# Design review of a minibinder against a phage-related protein

The starting design was a 75-residue minibinder with three helices, set against a helical surface of a phage-related protein. All structures and outcomes described here were computed, and none was measured.

Target sequence, possibly a single domain: MSTVAEIIRDALGYLRVLDANEAAEAEDATTAMRMLNLMMHSWQANNLALGWHEVTNPTDILPAPKQAEIAIACNLAVLLAARYGAPLDQAVIDHARYEKANLISAAIRAEDARMTYDLPRPAQQRVRDTVEDDP

Starting design: MDRKKLRKKLKKIQKELEEVRKEFEGDPESVEKIWEYAAGKSNSPEAKAAVEIWLQILDSLSNVDAALNALDELD

Folding the sequences together gives this model.
């Protein structure tokens, strides 16, 4: 389980143009933590519910699944790059987008499994099979 | 549905949103307002709106990525 501080450090590590010692000068850690909360509240508002609650200390345990940590760190790096005016490696942008898209897809599948209504699943499969298999 | 045509349209939308993102992030006034709000140095409606606009642009890009991923799973 990672702390908020560890995730912020990982995000700053993706910003290769910043000195790692600047990352350790964590008066900006509070501002980064506030942006993290804003980003994660926005994700939840847009149907990516990871169980986030607002974090208030860098020593707090990150309130997200371990599988989400890379997506969170990479996407926070993209946000922080704008603050520092640093050119951001396109590979980091692509990775951040890829990891978040995977979380969205996984969340949709988990929500479908949870929201079972005793619907006639064979009828739903039959419609799909007809479209896909019917000559 | 023509999967190739749909993918091309989603890629066009992605490109246009990316251009909007770059223009927004390239505006020093907007970026300054975002970080003043995040730092607790401003609670102005303009700073809050800047954060909301930026985050919504980023979320929209992620949703387009997810749609493209779903389309790729059909291939």
């Amino acid at each position: 389980m990672s702390t908020v501080a560890e995730i912020i450090r990982d995000a700053l590590g993706y910003l290769r143009v910043l000195d790692a010692n600047e990352a350790a000068e964590a008066e900006d850690a509070t501002t980064a933590m506030r942006m993290l909360n804003l980003m994660m509240h926005s994700w939840q508002a847009n149907n990516l519910a990871l169980g986030w609650h607002e974090v208030t200390n860098p020593t707090d345990i990150l309130p997200a699944p371990k599988q989400a940590e890379i997506a969170i760190a990479c996407n926070l790096a993209v946000l922080l790059a704008a603050r520092y005016g640093a050119p951001l490696d396109q590979a980091v942008i692509d990775h951040a987008r890829y990891e978040k898209a995977n979380l969205i897809s996984a969340a949709i599948r988990a929500e479908d499994a949870r929201m079972t209504y005793d619907l006639p699943r064979p009828a739903q499969q039959r419609v799909r099979d007809t479209v896909e298999d019917d000559p | 549905m023509d999967r190739k045509k749909l993918r091309k349209k989603l890629k066009k939308i992605q490109k246009e949103l990316e251009e909007v993102r770059k223009e927004f992030e390239g505006d020093p006034e907007s970026v300054e307002k975002i970080w003043e709000y995040a730092a607790g140095k401003s609670n102005s409606p303009e700073a809050k709106a800047a954060v909301e606009i930026w985050l919504q642009i980023l979320d929209s890009l992620s949703n387009v990525d997810a749609a493209l991923n779903a389309l790729d799973e059909l291939d």

Binder W35 and Y37 on helix 2, with W54 and L55 on helix 3, covered a largely hydrophobic patch around target M35, L38 and L79. Further along helix 3, the contacts turned polar: binder D59 and S62 met target K100, while binder D65 shared target R97 with E18 from helix 1.

Mutant 1. W35M replaced the helix 2 tryptophan that lay against target T31, M35, L80 and R83. The predicted verdict was a loss. The mutant could not be placed reliably on the target, but a slim, flexible methionine probably covered less of this surface than the broad indole ring had.

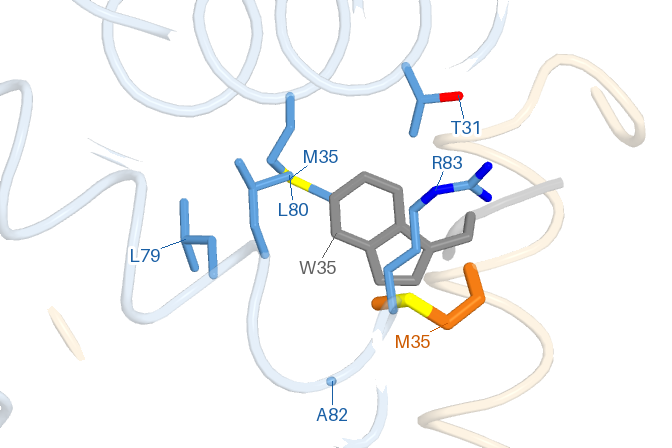
W35M is shown with the old side chain gray, the new one orange, and target residues including T31, M35, L80 and R83 blue. Dashes in these pictures mark polar contacts in a single prediction; the description keeps to bonds found in a majority of the models.

Mutant 2. W35M/W54Y repeated that substitution and also changed the helix 3 tryptophan that touched target M35, L79 and A82. Checked in silico, it looked like a downgrade. The new methionine met target A82 and R83, and the tyrosine kept only L79. Binder V31, L55 and L58 picked up contacts, which apparently did not make up for the two smaller side chains.

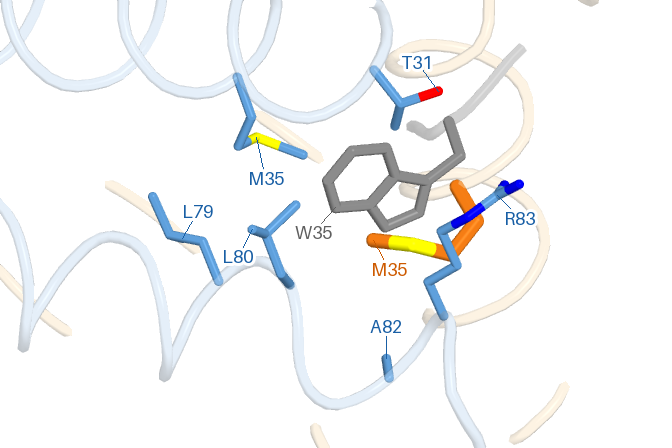
W35M is shown among target T31, M35, L79, L80, A82 and R83.

Mutant 3. W54Y/D59Y combined the same tyrosine with replacement of a helix 3 aspartate, which hydrogen-bonded to target S42 and N46 and formed a salt bridge with K100. Carrying both, the binder was predicted to attach far less firmly. No dependable pose emerged. A bulky ring may have fitted poorly in that polar site, although the effect of D59Y was not isolated.

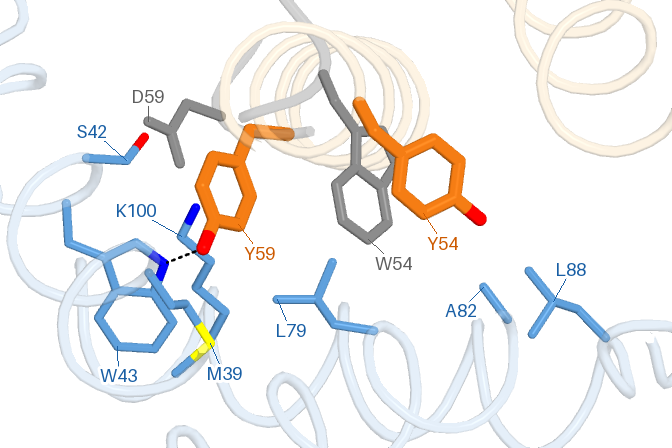
W54Y/D59Y is shown with target residues including S42, L79, A82 and K100.

Mutant 4. L58A shortened a helix 3 leucine that only grazed target L79 and K100. As a result, computed affinity fell sharply, and the binder's placement became uncertain. Such light contacts did not explain so large a loss; the leucine may have filled space at the interface or supported neighboring side chains.

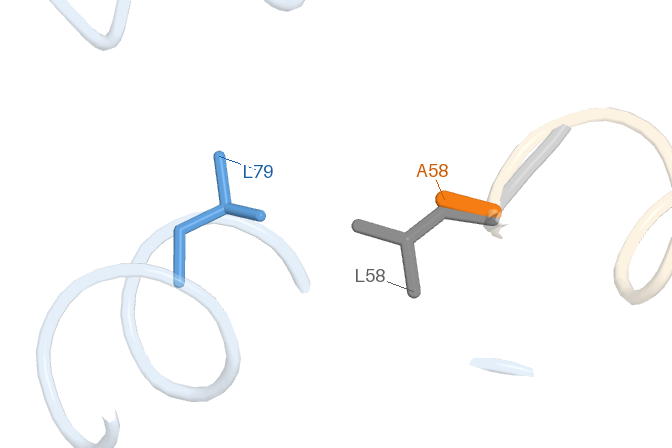
L58A is laid onto the earlier design's pose beside target L79.

Mutant 5. A38L/E73D enlarged a helix 2 alanine that brushed target T31, R34 and M35, and shortened a helix 3 glutamate with no lasting target contact. This variant was predicted to bind much worse. It had no reliable pose. Crowding by the leucine was a plausible cause, but neither substitution was tried alone.

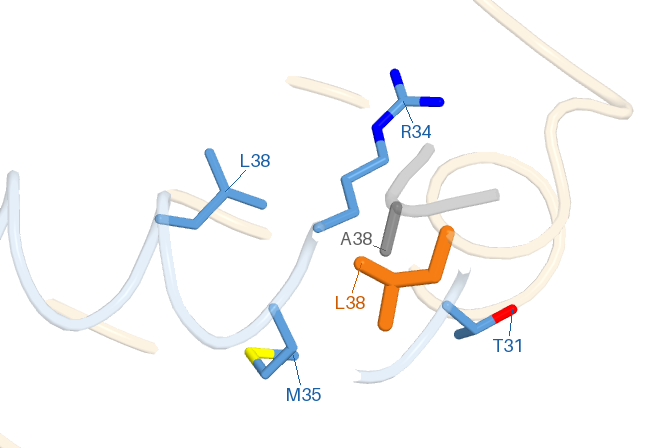
A38L is shown beside target T31, R34, M35 and L38.

Mutant 6. W35L put a branched aliphatic side chain in place of the ring resting on target T31, M35, L80 and R83. The computed verdict was a large loss, with no clear binding position. Since methionine had also fallen short, hydrophobicity alone seemed insufficient here, and the indole's size and flatness probably mattered.

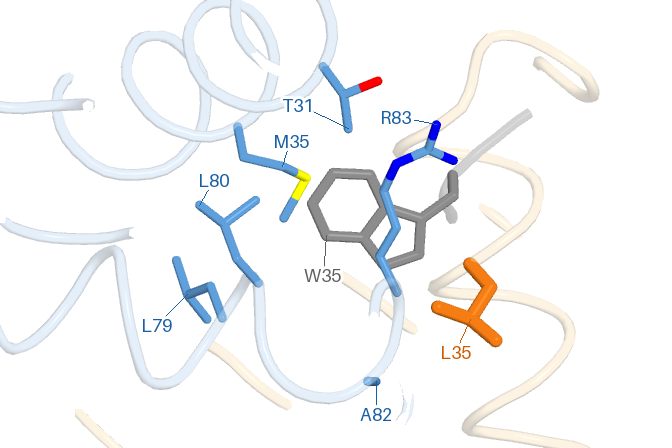
W35L is shown among target residues including T31, M35, L80 and R83.

Mutant 7. E18D/A70L shortened the helix 1 glutamate paired with target R97 and enlarged a helix 3 alanine that had no steady target partner. In silico it looked like an upgrade, and it became the best design so far. Binder D18 kept the salt bridge, while L70 just reached target I108. A less flexible ion pair or a little more hydrophobic cover could have helped, but their effects were not separated.

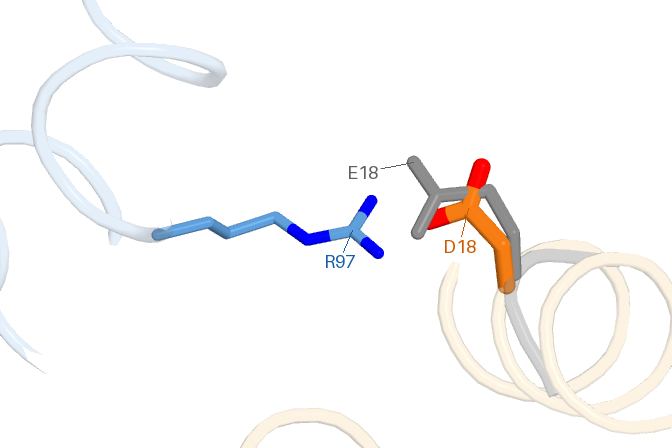
E18D is shown beside target R97.

Mutant 8. Y37V/V51M changed a helix 2 tyrosine that leaned on target L38 and made a backbone hydrogen bond with R34, along with a helix 3 valine that skimmed target L38. With this pair, the binder was expected to hold on far less firmly. Its pose was unresolved. Lost aromatic cover or crowding by the longer methionine may have been responsible.

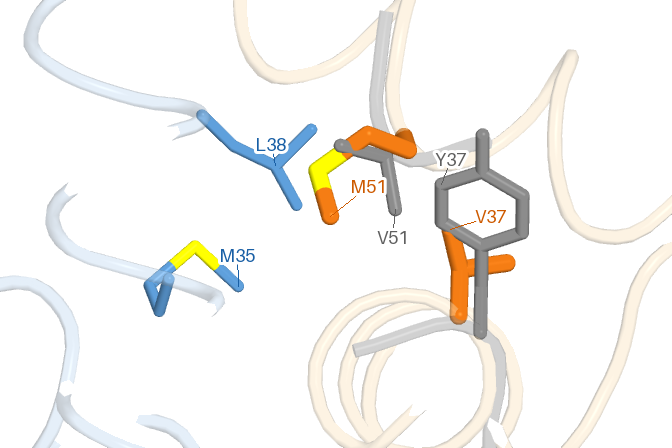
Y37V/V51M is laid onto the earlier design's pose near target M35 and L38.

Mutant 9. E36A removed a helix 2 charge that made no persistent contact with the target. Predicted affinity increased, and the substitution was carried forward. The alanine had no steady partner either, so contacts did not explain the gain. Alanine favors helices and may have steadied the segment bearing binder W35 and Y37.

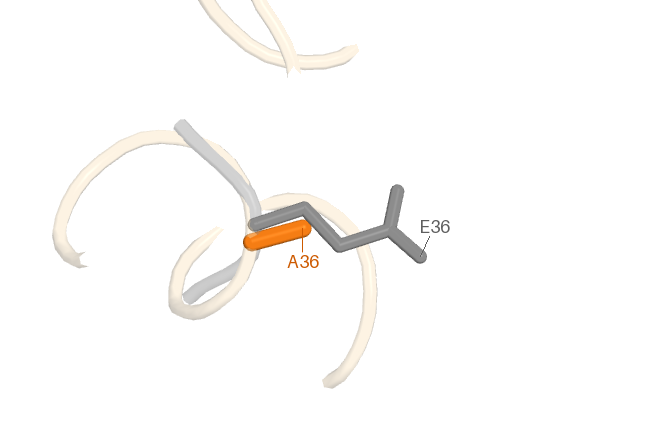
E36A is shown with no target residue close enough to be drawn.

Mutant 10. W35M was now made in the best design so far, where the tryptophan touched target L79 as well as T31, M35, L80 and R83. The variant was predicted to bind much worse and could not be positioned with confidence. The substitutions accumulated elsewhere had apparently not relieved the need for this ring.

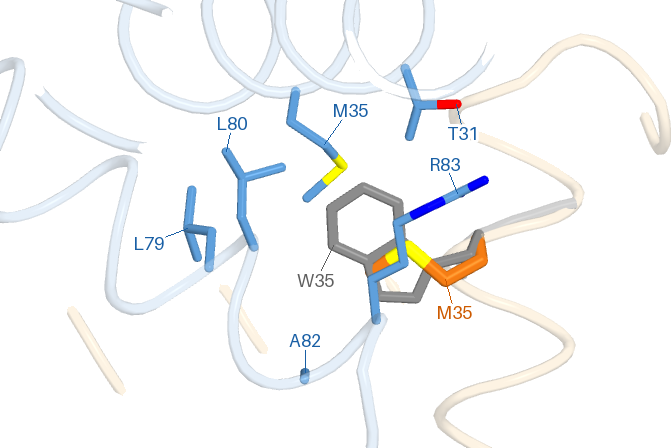
W35M is shown with target T31, M35, L79, L80, A82 and R83.

Mutant 11. A39L/L70F enlarged a helix 2 alanine that made a backbone hydrogen bond with target R34, and the helix 3 leucine lightly touching target S105 and I108. The modelled verdict was a loss. Binder L39 settled against target T31, and F70 against target S105 and I108. Among other shifts, binder K41 lost a salt bridge to target E27, and binder W35 and L55 lost target L79 and M39, respectively. The added bulk may have displaced more valuable contacts than it created.

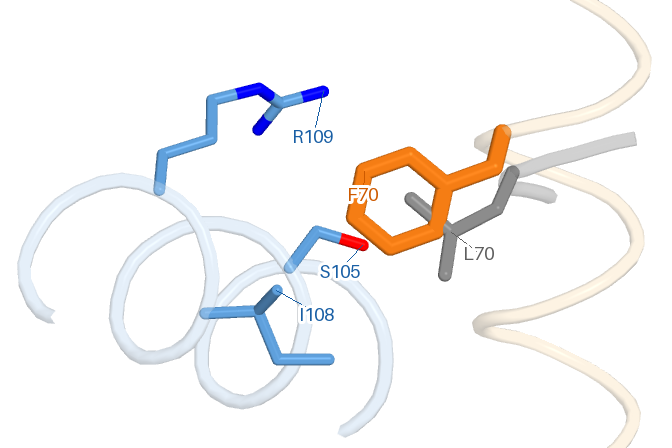
L70F is shown beside target S105, I108 and R109.

Mutant 12. W35M/E73D replaced the tryptophan on the hydrophobic patch and shortened binder E73, which by then formed a salt bridge with target R109. In silico it looked like a major downgrade. The aspartate kept the bridge, but the methionine reached only target A82 and R83, and binder W54 lost target M35. W35M was the likely cause, having produced a large loss by itself in the same design.

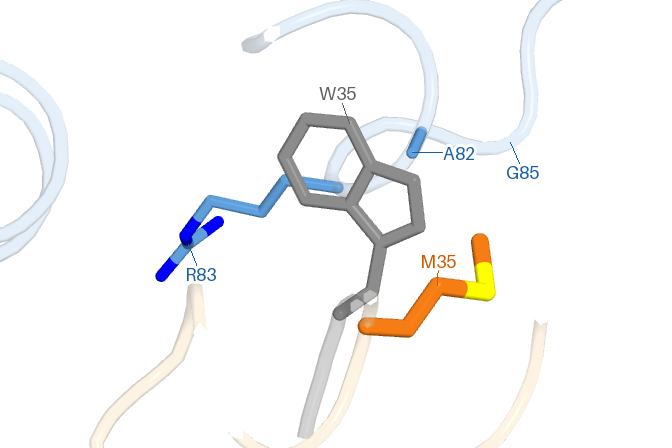
W35M is shown near target A82, R83 and G85, with the old binder laid onto the new pose.

Mutant 13. S30A/L58W changed a helix 2 serine without a regular target contact and the helix 3 leucine at the edge of target L79 and K100. Carrying both, the binder was predicted to attach more firmly, and it became the best design so far. Binder A30 still had no steady partner, whereas W58 spread across target V78, L79 and R97. Filling that space was the likelier explanation, consistent with the loss from L58A, though S30A may have contributed.

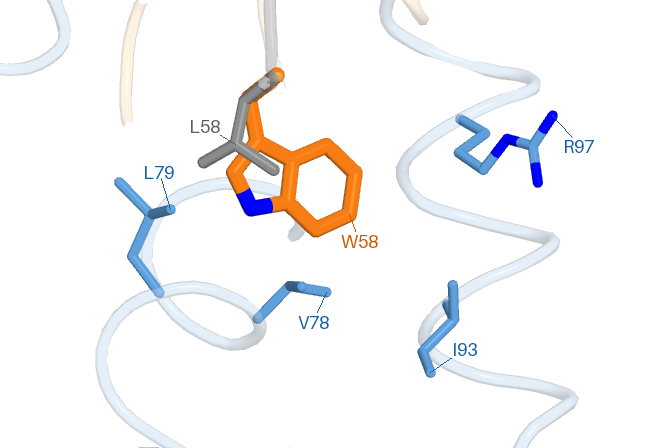
L58W is shown among target V78, L79, I93 and R97.

Mutant 14. L55V/W58M reduced two helix 3 side chains: the leucine against target L38, S42 and L79, and the tryptophan against target V78, L79 and R97. Computed affinity dropped steeply as a result. No trustworthy pose remained. Thinner packing around target L79 probably hurt, but the loss could not be assigned to either substitution.

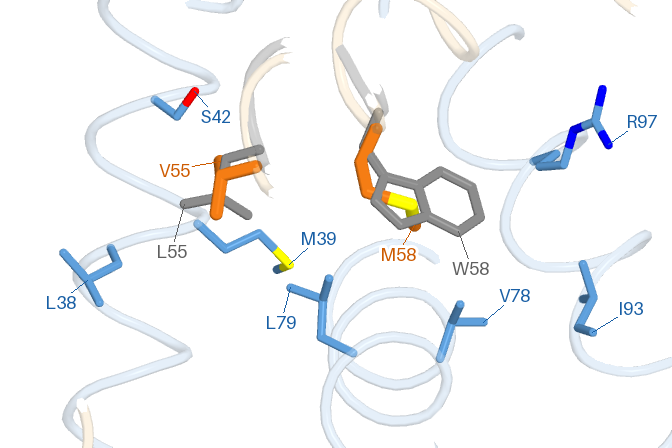
L55V/W58M is shown with target residues including L38, S42, V78, L79 and R97.

Mutant 15. S62D added a charge where a helix 3 serine touched and hydrogen-bonded to target K100. The variant was predicted to bind worse, even though a salt bridge replaced the hydrogen bond. Binder D59 already paired with that lysine, so another carboxylate may have cost more in repulsion and desolvation than it returned.

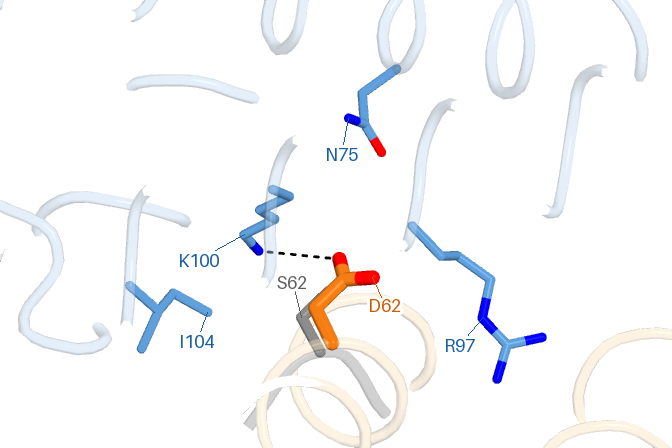
S62D is shown near target N75, R97, K100 and I104.

Mutant 16. D59N neutralized the helix 3 aspartate that engaged target S42, N46 and K100. The predicted verdict was roughly neutral, and D59 was retained. The asparagine hydrogen-bonded to target S42 and K100 and still rested on N46, which gained a hydrogen bond from binder Q56. These bonds apparently compensated for the lost salt bridge.

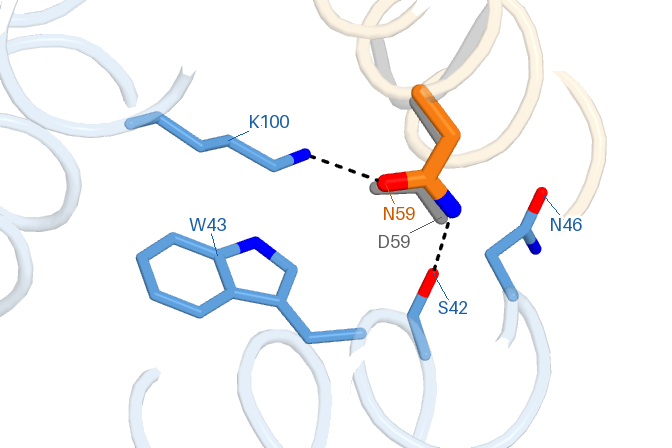
D59N is shown among target S42, W43, N46 and K100.

The best design overall was mutant 13, carrying E18D/S30A/E36A/L58W/A70L. It was predicted to bind far better than the start, with a confidently modelled interface.

Final design: MDRKKLRKKLKKIQKELDEVRKEFEGDPEAVEKIWAYAAGKSNSPEAKAAVEIWLQIWDSLSNVDAALNLLDELD

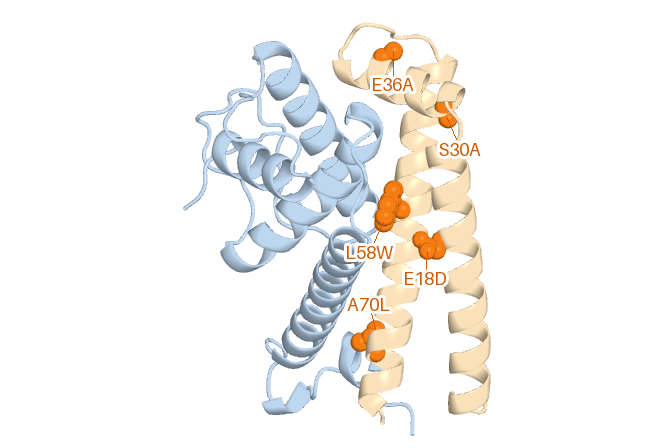
The final complex is shown with the target pale blue, the binder pale orange, and side chains that differ from the start as orange spheres.

The predictions favored large hydrophobic side chains around target M35, L38 and L79. The clearest cases were tryptophan at binder position 35 and bulk at 58, where the best design also had tryptophan. Support for binder Y37, W54 and L55 came only from paired substitutions. On the polar side, the favored binder offered acids at 18 and 65 to target R97, and met target K100 with serine at 62 and either aspartate or asparagine at 59. Alanine was preferred to glutamate at binder position 36. The predictions argued against shrinking the hydrophobic anchors, adding an acid at 62 and, less certainly, enlarging binder A38 or A39 or placing phenylalanine at 70.